# Designing a minibinder against a DUF3313 family protein

The target was a DUF3313 family protein from Stenotrophomonas maltophilia.

Target sequence: MEIAPSGSSSRSYQRVTVAPVLFLPEAATSVSASTADGVRSAFHGQLCRQIVKRWGRGAAVKVGGDLLLLPRVTYVKEASPGLNIATAVLTGPVSKGQLAVEVEAVDAASGRQVALLLLADKADFRDTRRSFTPDGHAKALANRFAVEAVDFIAPIMGPR

Starting minibinder sequence: MIVVVKVFSVAEDGSSTLEMEARYEVPSKREGERLRKRVVREIRRKYDNPIIDSYVKKKGEPGF

This is the structural model for those sequences.
Amino acid sequence: MEIAPSGSSSRSYQRVTVAPVLFLPEAATSVSASTADGVRSAFHGQLCRQIVKRWGRGAAVKVGGDLLLLPRVTYVKEASPGLNIATAVLTGPVSKGQLAVEVEAVDAASGRQVALLLLADKADFRDTRRSFTPDGHAKALANRFAVEAVDFIAPIMGPR
Amino acid sequence: MIVVVKVFSVAEDGSSTLEMEARYEVPSKREGERLRKRVVREIRRKYDNPIIDSYVKKKGEPGF
């Protein structure tokens, strides 16, 4: 039977569950618990927000989604705030917070991986005030990576 | 079939640095090529002068 009032039969997935962000062991020990919590919250929250923004409130569900996103932090480094403050006045941030993430997309019914996205980027030298705190730089990257991840998941969700 | 799309930047020493890698499982080579082209087009639209390496490959299933 093929009944899809909103065109859902032409899309592979309609509802996304974003799992809690997992830090790989090396990443977990590279930063303070406060920084890790900030990055985790920023990445998870923005992933959910971007899904809602793109596909509506019903597209992000806490449990029972037909697509499961498994976000992971594979590398993170805290910025040096004192150095960033001094340098930012003259030339922009010198000490960079770096972040690398993976986002695995899994068909919830079968458990099969349908997409894998890896993102790593160097800090934007002009990314301004967030560079003044130990976790601000990594949180800014986490937010950007969440936007990019949802953009790159969009093709497997279908038309939009 | 697997679509692989990689985006690089050139590091200070002239070496390539991987900034993004996306992999998608697709049912056929034809659908893989369609998805590859769509993803590459989106990357070029969003990023300034991206260095892209993209291809469609078999996923290496046992018994192939």

All structures and binding changes described here are computational predictions, not experimental observations.

## Contacts with the target's helix and strand

The first variant carried V39S, in the binder's first helix, where the valine had packed against the target's F152. Predicted binding was reduced, and the complex could not be modelled with confidence. Serine is small and polar, so it may have weakened a nonpolar patch beside F152 or the packing of the binder's own helix. The starting design remained the incumbent, the best design so far.

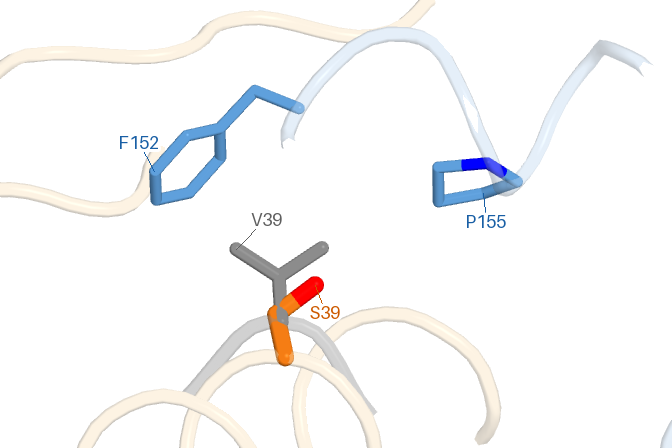
V39S near the target's F152 and P155, with the old side chain in gray, the new one in orange and target residues in blue. Each close-up shows one of several predicted models, with close polar atoms joined by dashes; the text follows the consensus of the predictions, so the two can differ.

The mutation E19R lay in the binder's second strand. E19 had made a backbone hydrogen bond with the target's A120, while its carboxylate sat near the similarly charged D121. Predicted binding was greatly improved, and the variant became the incumbent. The binder shifted on the target, and R19 kept the backbone bond while packing against D121 and forming a salt bridge with it. Turning a repulsion into an attraction probably outweighed the cost of placing the arginine near the target's positive R144.

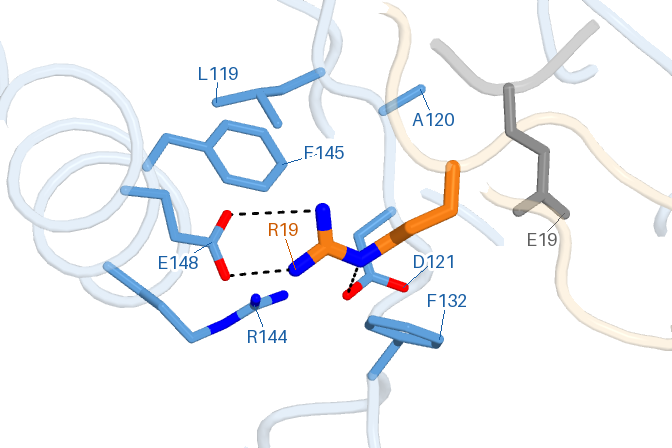
E19R with the surrounding target residues, including A120, D121 and R144.

Next door, M20F replaced a methionine that had packed against the target's L117, L119 and F152. This improved predicted binding, and the mutation was carried forward. In a shifted pose, F20 touched L119 and F152 but not L117. The binder's K46 now packed against D151, and its E42 reached F152 while coming near the like charge of D151; Y24 lost its packing on F152. An aromatic ring plausibly suited this hydrophobic patch, although the gain could also have come from the wider rearrangement.

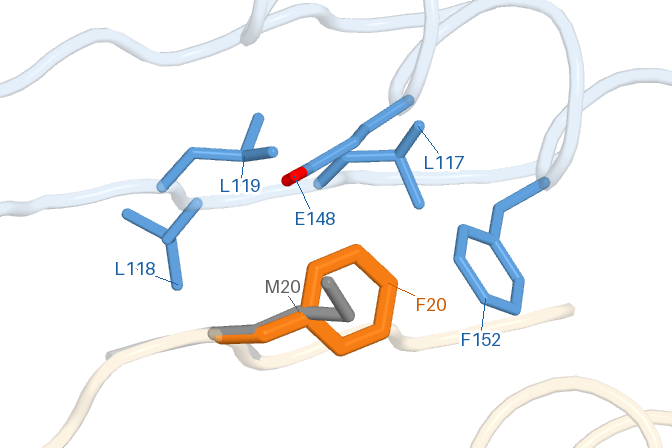
M20F among the target's L117, L118, L119, E148 and F152.

K46E reversed a charge on the binder's helix. The lysine had lain against the target's D151 and F152 and formed a salt bridge with D151. Predicted binding was sharply reduced, and no reliable pose emerged. A glutamate here would both remove the salt bridge and face an acidic residue, a likely explanation for the loss. K46 was retained.

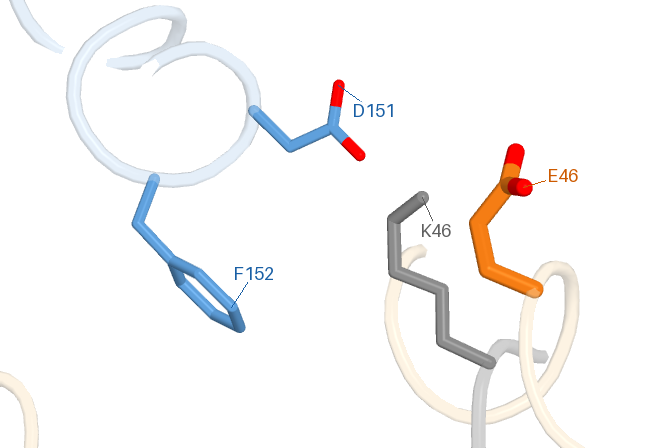
K46E beside the target's D151 and F152.

Back on the binder's strand, A22L enlarged a residue that had only grazed the target's L116 and L117. Predicted binding was improved, making this variant the incumbent. L22 packed against L117 and F152, apparently filling space that alanine could not reach. Around it, the binder's F20 gained contact with E148 and Y24 with L117, while E21 stopped packing on L118 and V39 on F152. The binder's E42 also no longer sat close to D151, which may have relieved some repulsion.

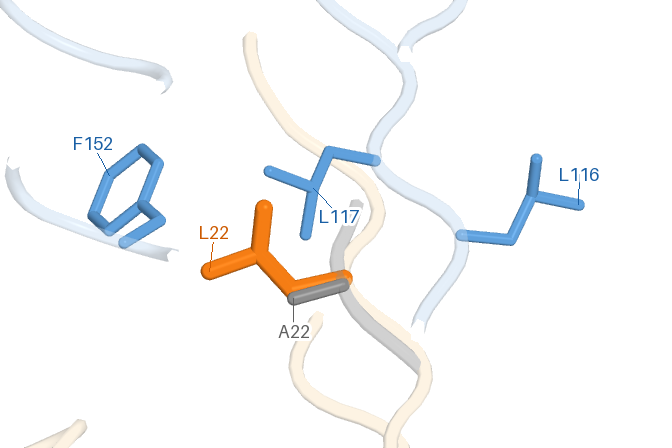
A22L with the target's L116, L117 and F152.

The helix mutation L35M exchanged one hydrophobic residue for another at a position that had rested on the target's P155. Predicted binding was essentially unchanged, so the incumbent kept its leucine. Methionine made the same contact, suggesting that either side chain could cover the proline ring.

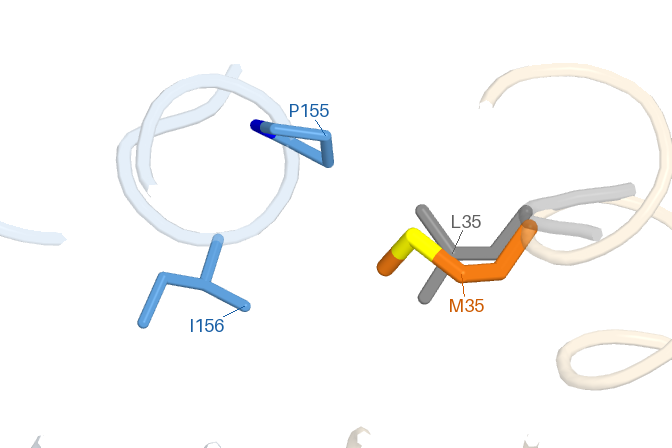
L35M next to the target's P155 and I156.

F20M restored the original methionine, now with L22 present. The phenylalanine had been packing against the target's L119, E148 and F152. The reversion left predicted binding about the same, and F20 stayed. M20 reached the same residues, and the binder's V39, E42 and Y47 gained contact with F152, while R19 lost an additional hydrogen bond to the A120 backbone. The earlier advantage of phenylalanine therefore seemed to depend on its surroundings: with leucine at position 22, either large hydrophobic residue served.

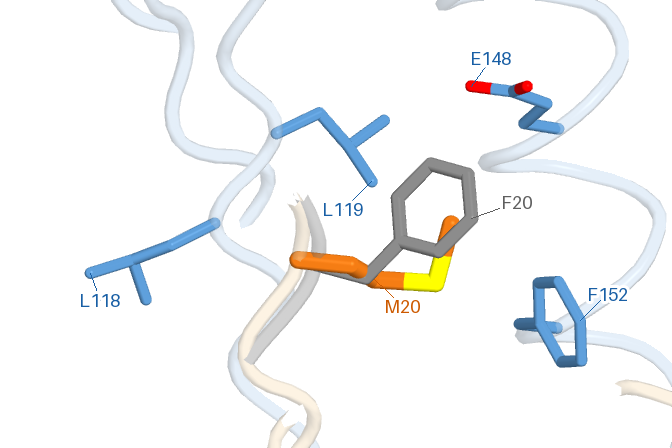
F20M with the target's L118, L119, E148 and F152.

## Around the target's D121

One variant combined E12D, R19E and R30E. The binder's E12, in a loop, and R30, in the helix, had no persistent contact with the target, whereas R19 had hydrogen-bonded to A120 and formed the salt bridge with D121. Together the mutations greatly reduced predicted binding, and none was kept. The pose shifted, leaving E19 against the target's K122 without the arginine's former interactions. D12 came near the like charge of the target's D124, and E30 remained out of contact. Loss of the salt bridge was a plausible cause, but this variant could not separate the three mutations.

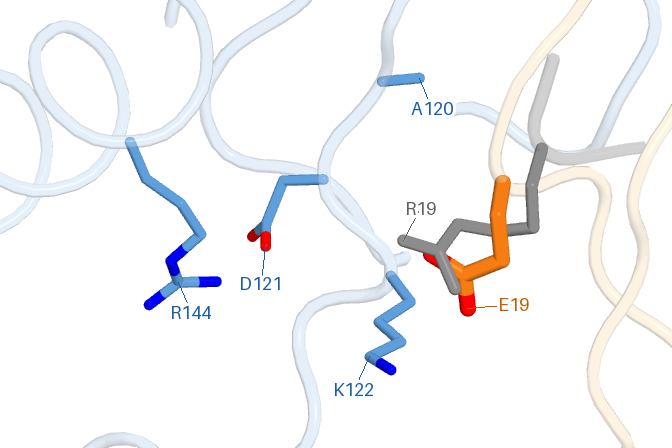
R19E, one of the variant's three mutations, near the target's A120, D121, K122 and R144.

R19T put a short, neutral residue in place of the arginine that had paired with the target's D121. Again predicted binding was strongly reduced, and R19 stayed. T19 preserved only the backbone pairing with A120. As the binder moved, its T17 and L18 made contact with D121 and K46 formed a salt bridge with E148, but F20 lost E148 and Y24 lost L117. Because threonine carries no charge, the result suggested that avoiding repulsion was not enough and that arginine's reach and positive charge contributed in their own right.

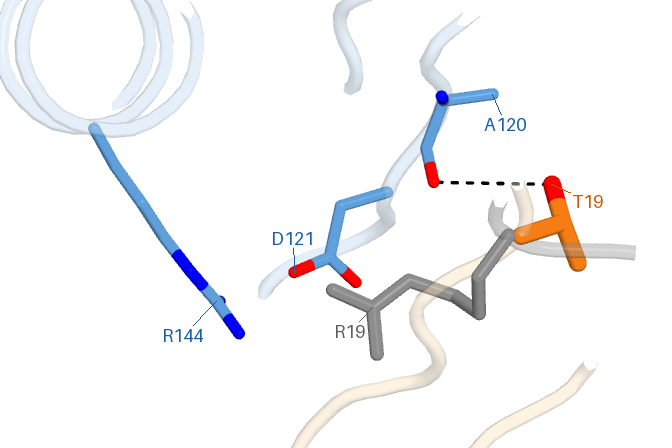
R19T with the target's A120, D121 and R144.

## Along the binder's helix and pairing strand

R38Y altered a helix residue that had packed against the target's P155. There was no appreciable change in predicted binding, and the incumbent stood. Tyrosine also lay against P155. This contact probably required only some nonpolar surface, which either an aromatic ring or the aliphatic part of arginine could provide.

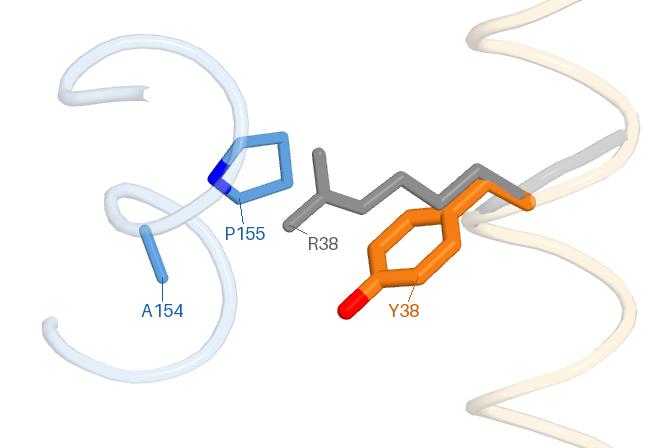
R38Y beside the target's A154 and P155.

F20A, Y24E and K46R were introduced together. F20 had packed against the target's L119, E148 and F152, and K46 had formed its salt bridge with D151. Y24 had touched A115, L117 and I156 and hydrogen-bonded to the backbone of F152. Predicted binding was reduced by a wide margin, the binder could not be placed with confidence, and the variant was discarded. Removing two aromatic side chains and bringing a carboxylate to a hydrophobic surface could have undermined the interface. Although K46R conserved the charge, its effect could not be judged in this company.

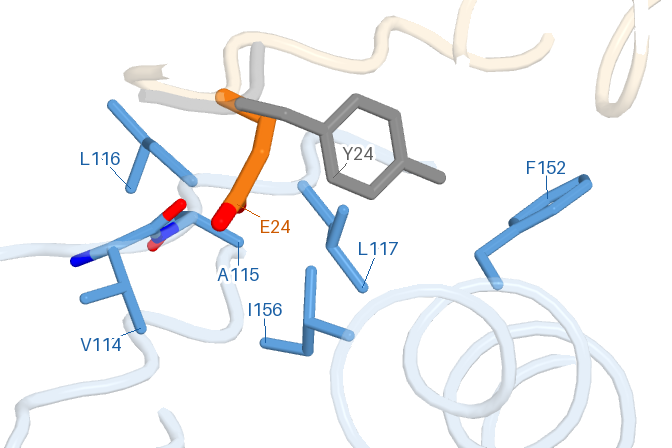
Y24E, with the variant laid onto the incumbent's pose, near target residues including A115, L117, F152 and I156.

The strand mutation R23T changed a residue whose contact had been a backbone hydrogen bond with the target's L116. Predicted binding was effectively unchanged, and R23 was retained. T23 made the same bond. Since the pairing used main-chain atoms, it probably mattered little which of these side chains was attached.

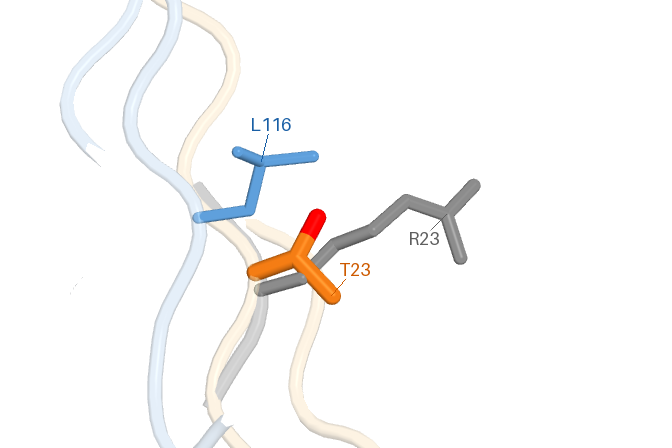
R23T opposite the target's L116.

F20S placed a small hydroxyl-bearing side chain where the ring had met the target's L119, E148 and F152. This variant reduced predicted binding and was set aside. S20 only brushed L118 and L119, and new packing of the binder's K46 against D151 and F152 evidently did not compensate. Taken with the tolerance for methionine, the result pointed to a need for hydrophobic bulk at position 20, aromatic or not.

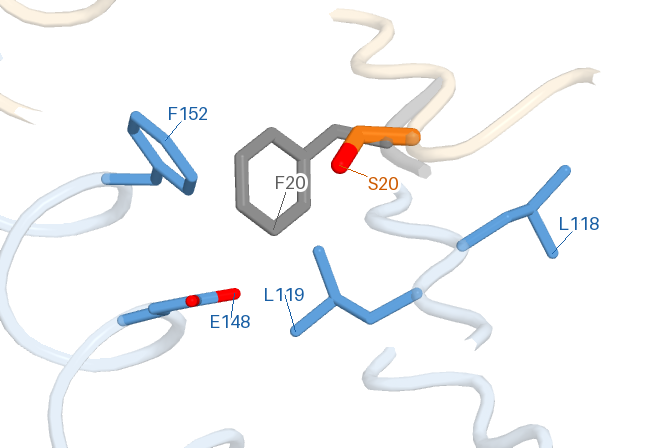
F20S with the target's L118, L119, E148 and F152.

I43V shortened a helix side chain that had packed against the target's F152. Predicted binding held steady, so the incumbent was not replaced. Valine still reached F152, which suggested that the extra carbon of isoleucine added little to this contact.

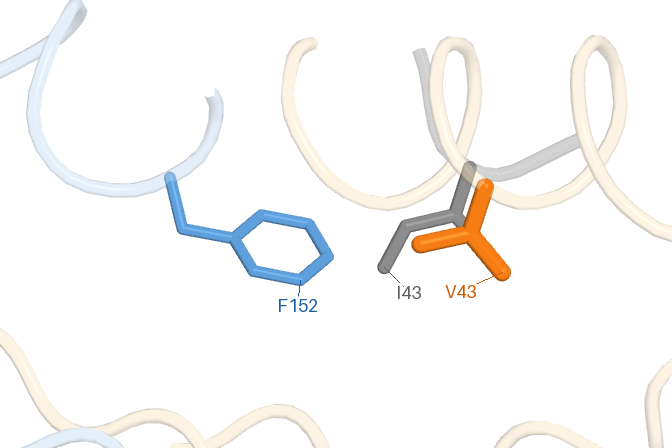
I43V against the target's F152.

## The ends of the pairing strand

Another variant combined E25D with G63D and F64Q at the binder's C terminus. E25 had formed a salt bridge with the target's R112, packed against V114 and paired with the V114 backbone; G63 and F64 had made no lasting contact. Predicted binding was improved, and all three mutations passed into the new incumbent. D25 kept the glutamate's interactions, and D63 and Q64 stayed clear of the target. The contacts thus did not explain the gain, and no single mutation could be credited with it.

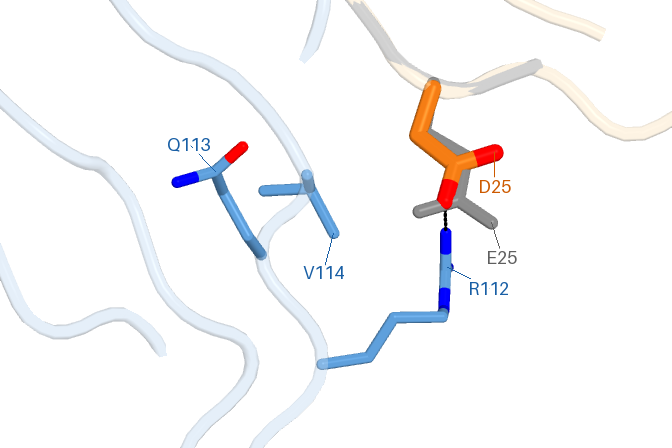
E25D, one of the variant's three mutations, with the target's R112, Q113 and V114.

R19E was then made alone, replacing the arginine that had hydrogen-bonded to the target's A120 and formed a salt bridge with D121. Predicted binding was heavily reduced, so the arginine stayed. E19 held the backbone pairing with A120 but none of the other interactions. This mutation was therefore sufficient for a large loss without E12D or R30E, most likely because it removed the attraction to D121.

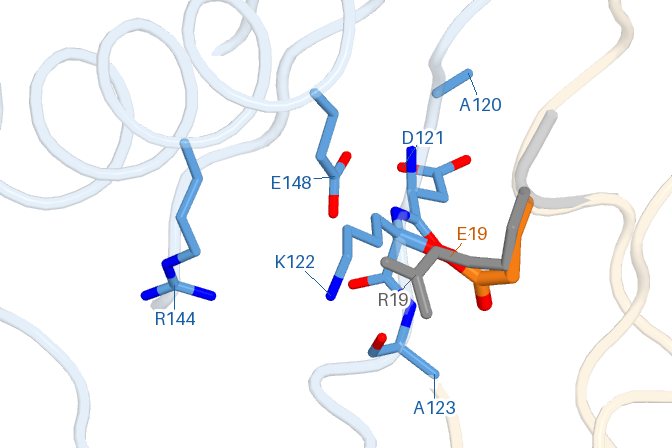
R19E among target residues including A120, D121, K122 and R144.

L18V substituted a shorter, beta-branched residue for a leucine that had made only glancing contact with the target's A120. Predicted binding was reduced, and the incumbent kept L18. V18 packed against the target's D121, and the binder's T17 made a backbone hydrogen bond to that residue. R19, however, lost its packing and salt bridge with D121, along with its additional hydrogen bond to A120. The mutation seemed to act indirectly, by disturbing a more valuable neighbor.

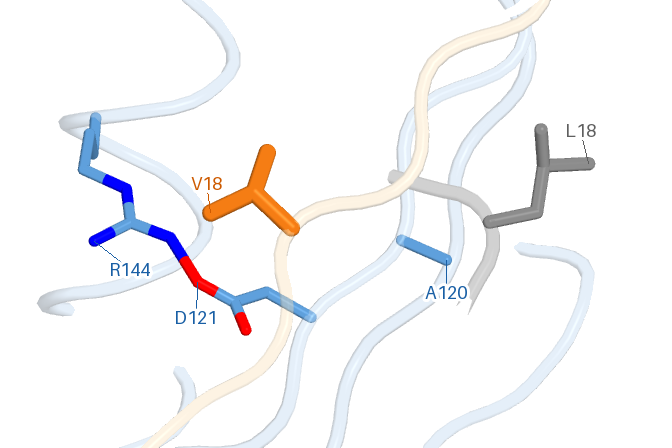
L18V, with the previous binder laid onto the new pose, near the target's A120, D121 and R144.

## What the target wants from a binder

The best design carried E19R, M20F, A22L, E25D, G63D and F64Q. Its predicted binding was greatly improved over the starting design, and its interface was modelled with confidence.

Final sequence: MIVVVKVFSVAEDGSSTLRFELRYDVPSKREGERLRKRVVREIRRKYDNPIIDSYVKKKGEPDQ

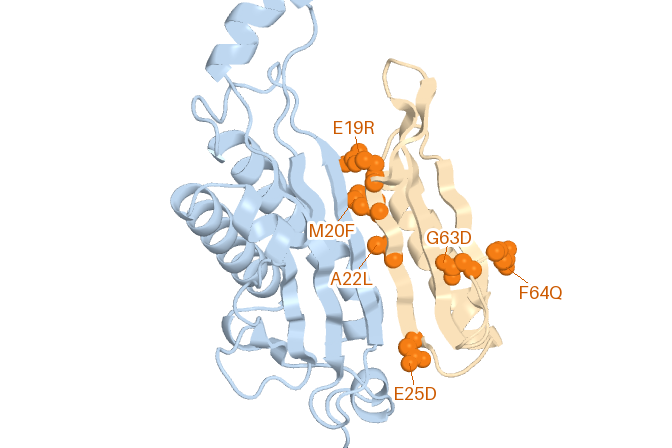
The final complex, with the target in pale blue, the binder in pale orange and side chains that differ from the start as orange spheres.

The predictions favored a binder strand that paired with the target's strand, with the backbones of binder residues 19, 21, 23 and 25 bonded to A120, L118, L116 and V114, respectively. Hydrophobic side chains along this strand covered the target's surface around L117, L119 and F152. Position 20 needed a large one, phenylalanine or methionine, and leucine was preferred to alanine at 22. Y24 extended the packing to A115 and I156, although it was never varied alone.

Complementary charges bordered this patch. The strongest preferences were for arginine at binder position 19, facing the target's D121, and for lysine over glutamate at 46, facing D151. Either acidic residue at 25 paired with the target's R112. On the binder's helix, I43 packed against F152 and L35 and R38 against P155, while the nearby Y47 hydrogen-bonded to E148. Positions 35, 38 and 43 tolerated replacements that kept their packing, as position 23 did one that kept its backbone bond.

The predictions disfavored glutamate at 19 or 46, threonine at 19, serine at 20 or 39, and valine at 18, where new contacts came at the expense of the salt bridge between the binder's R19 and the target's D121.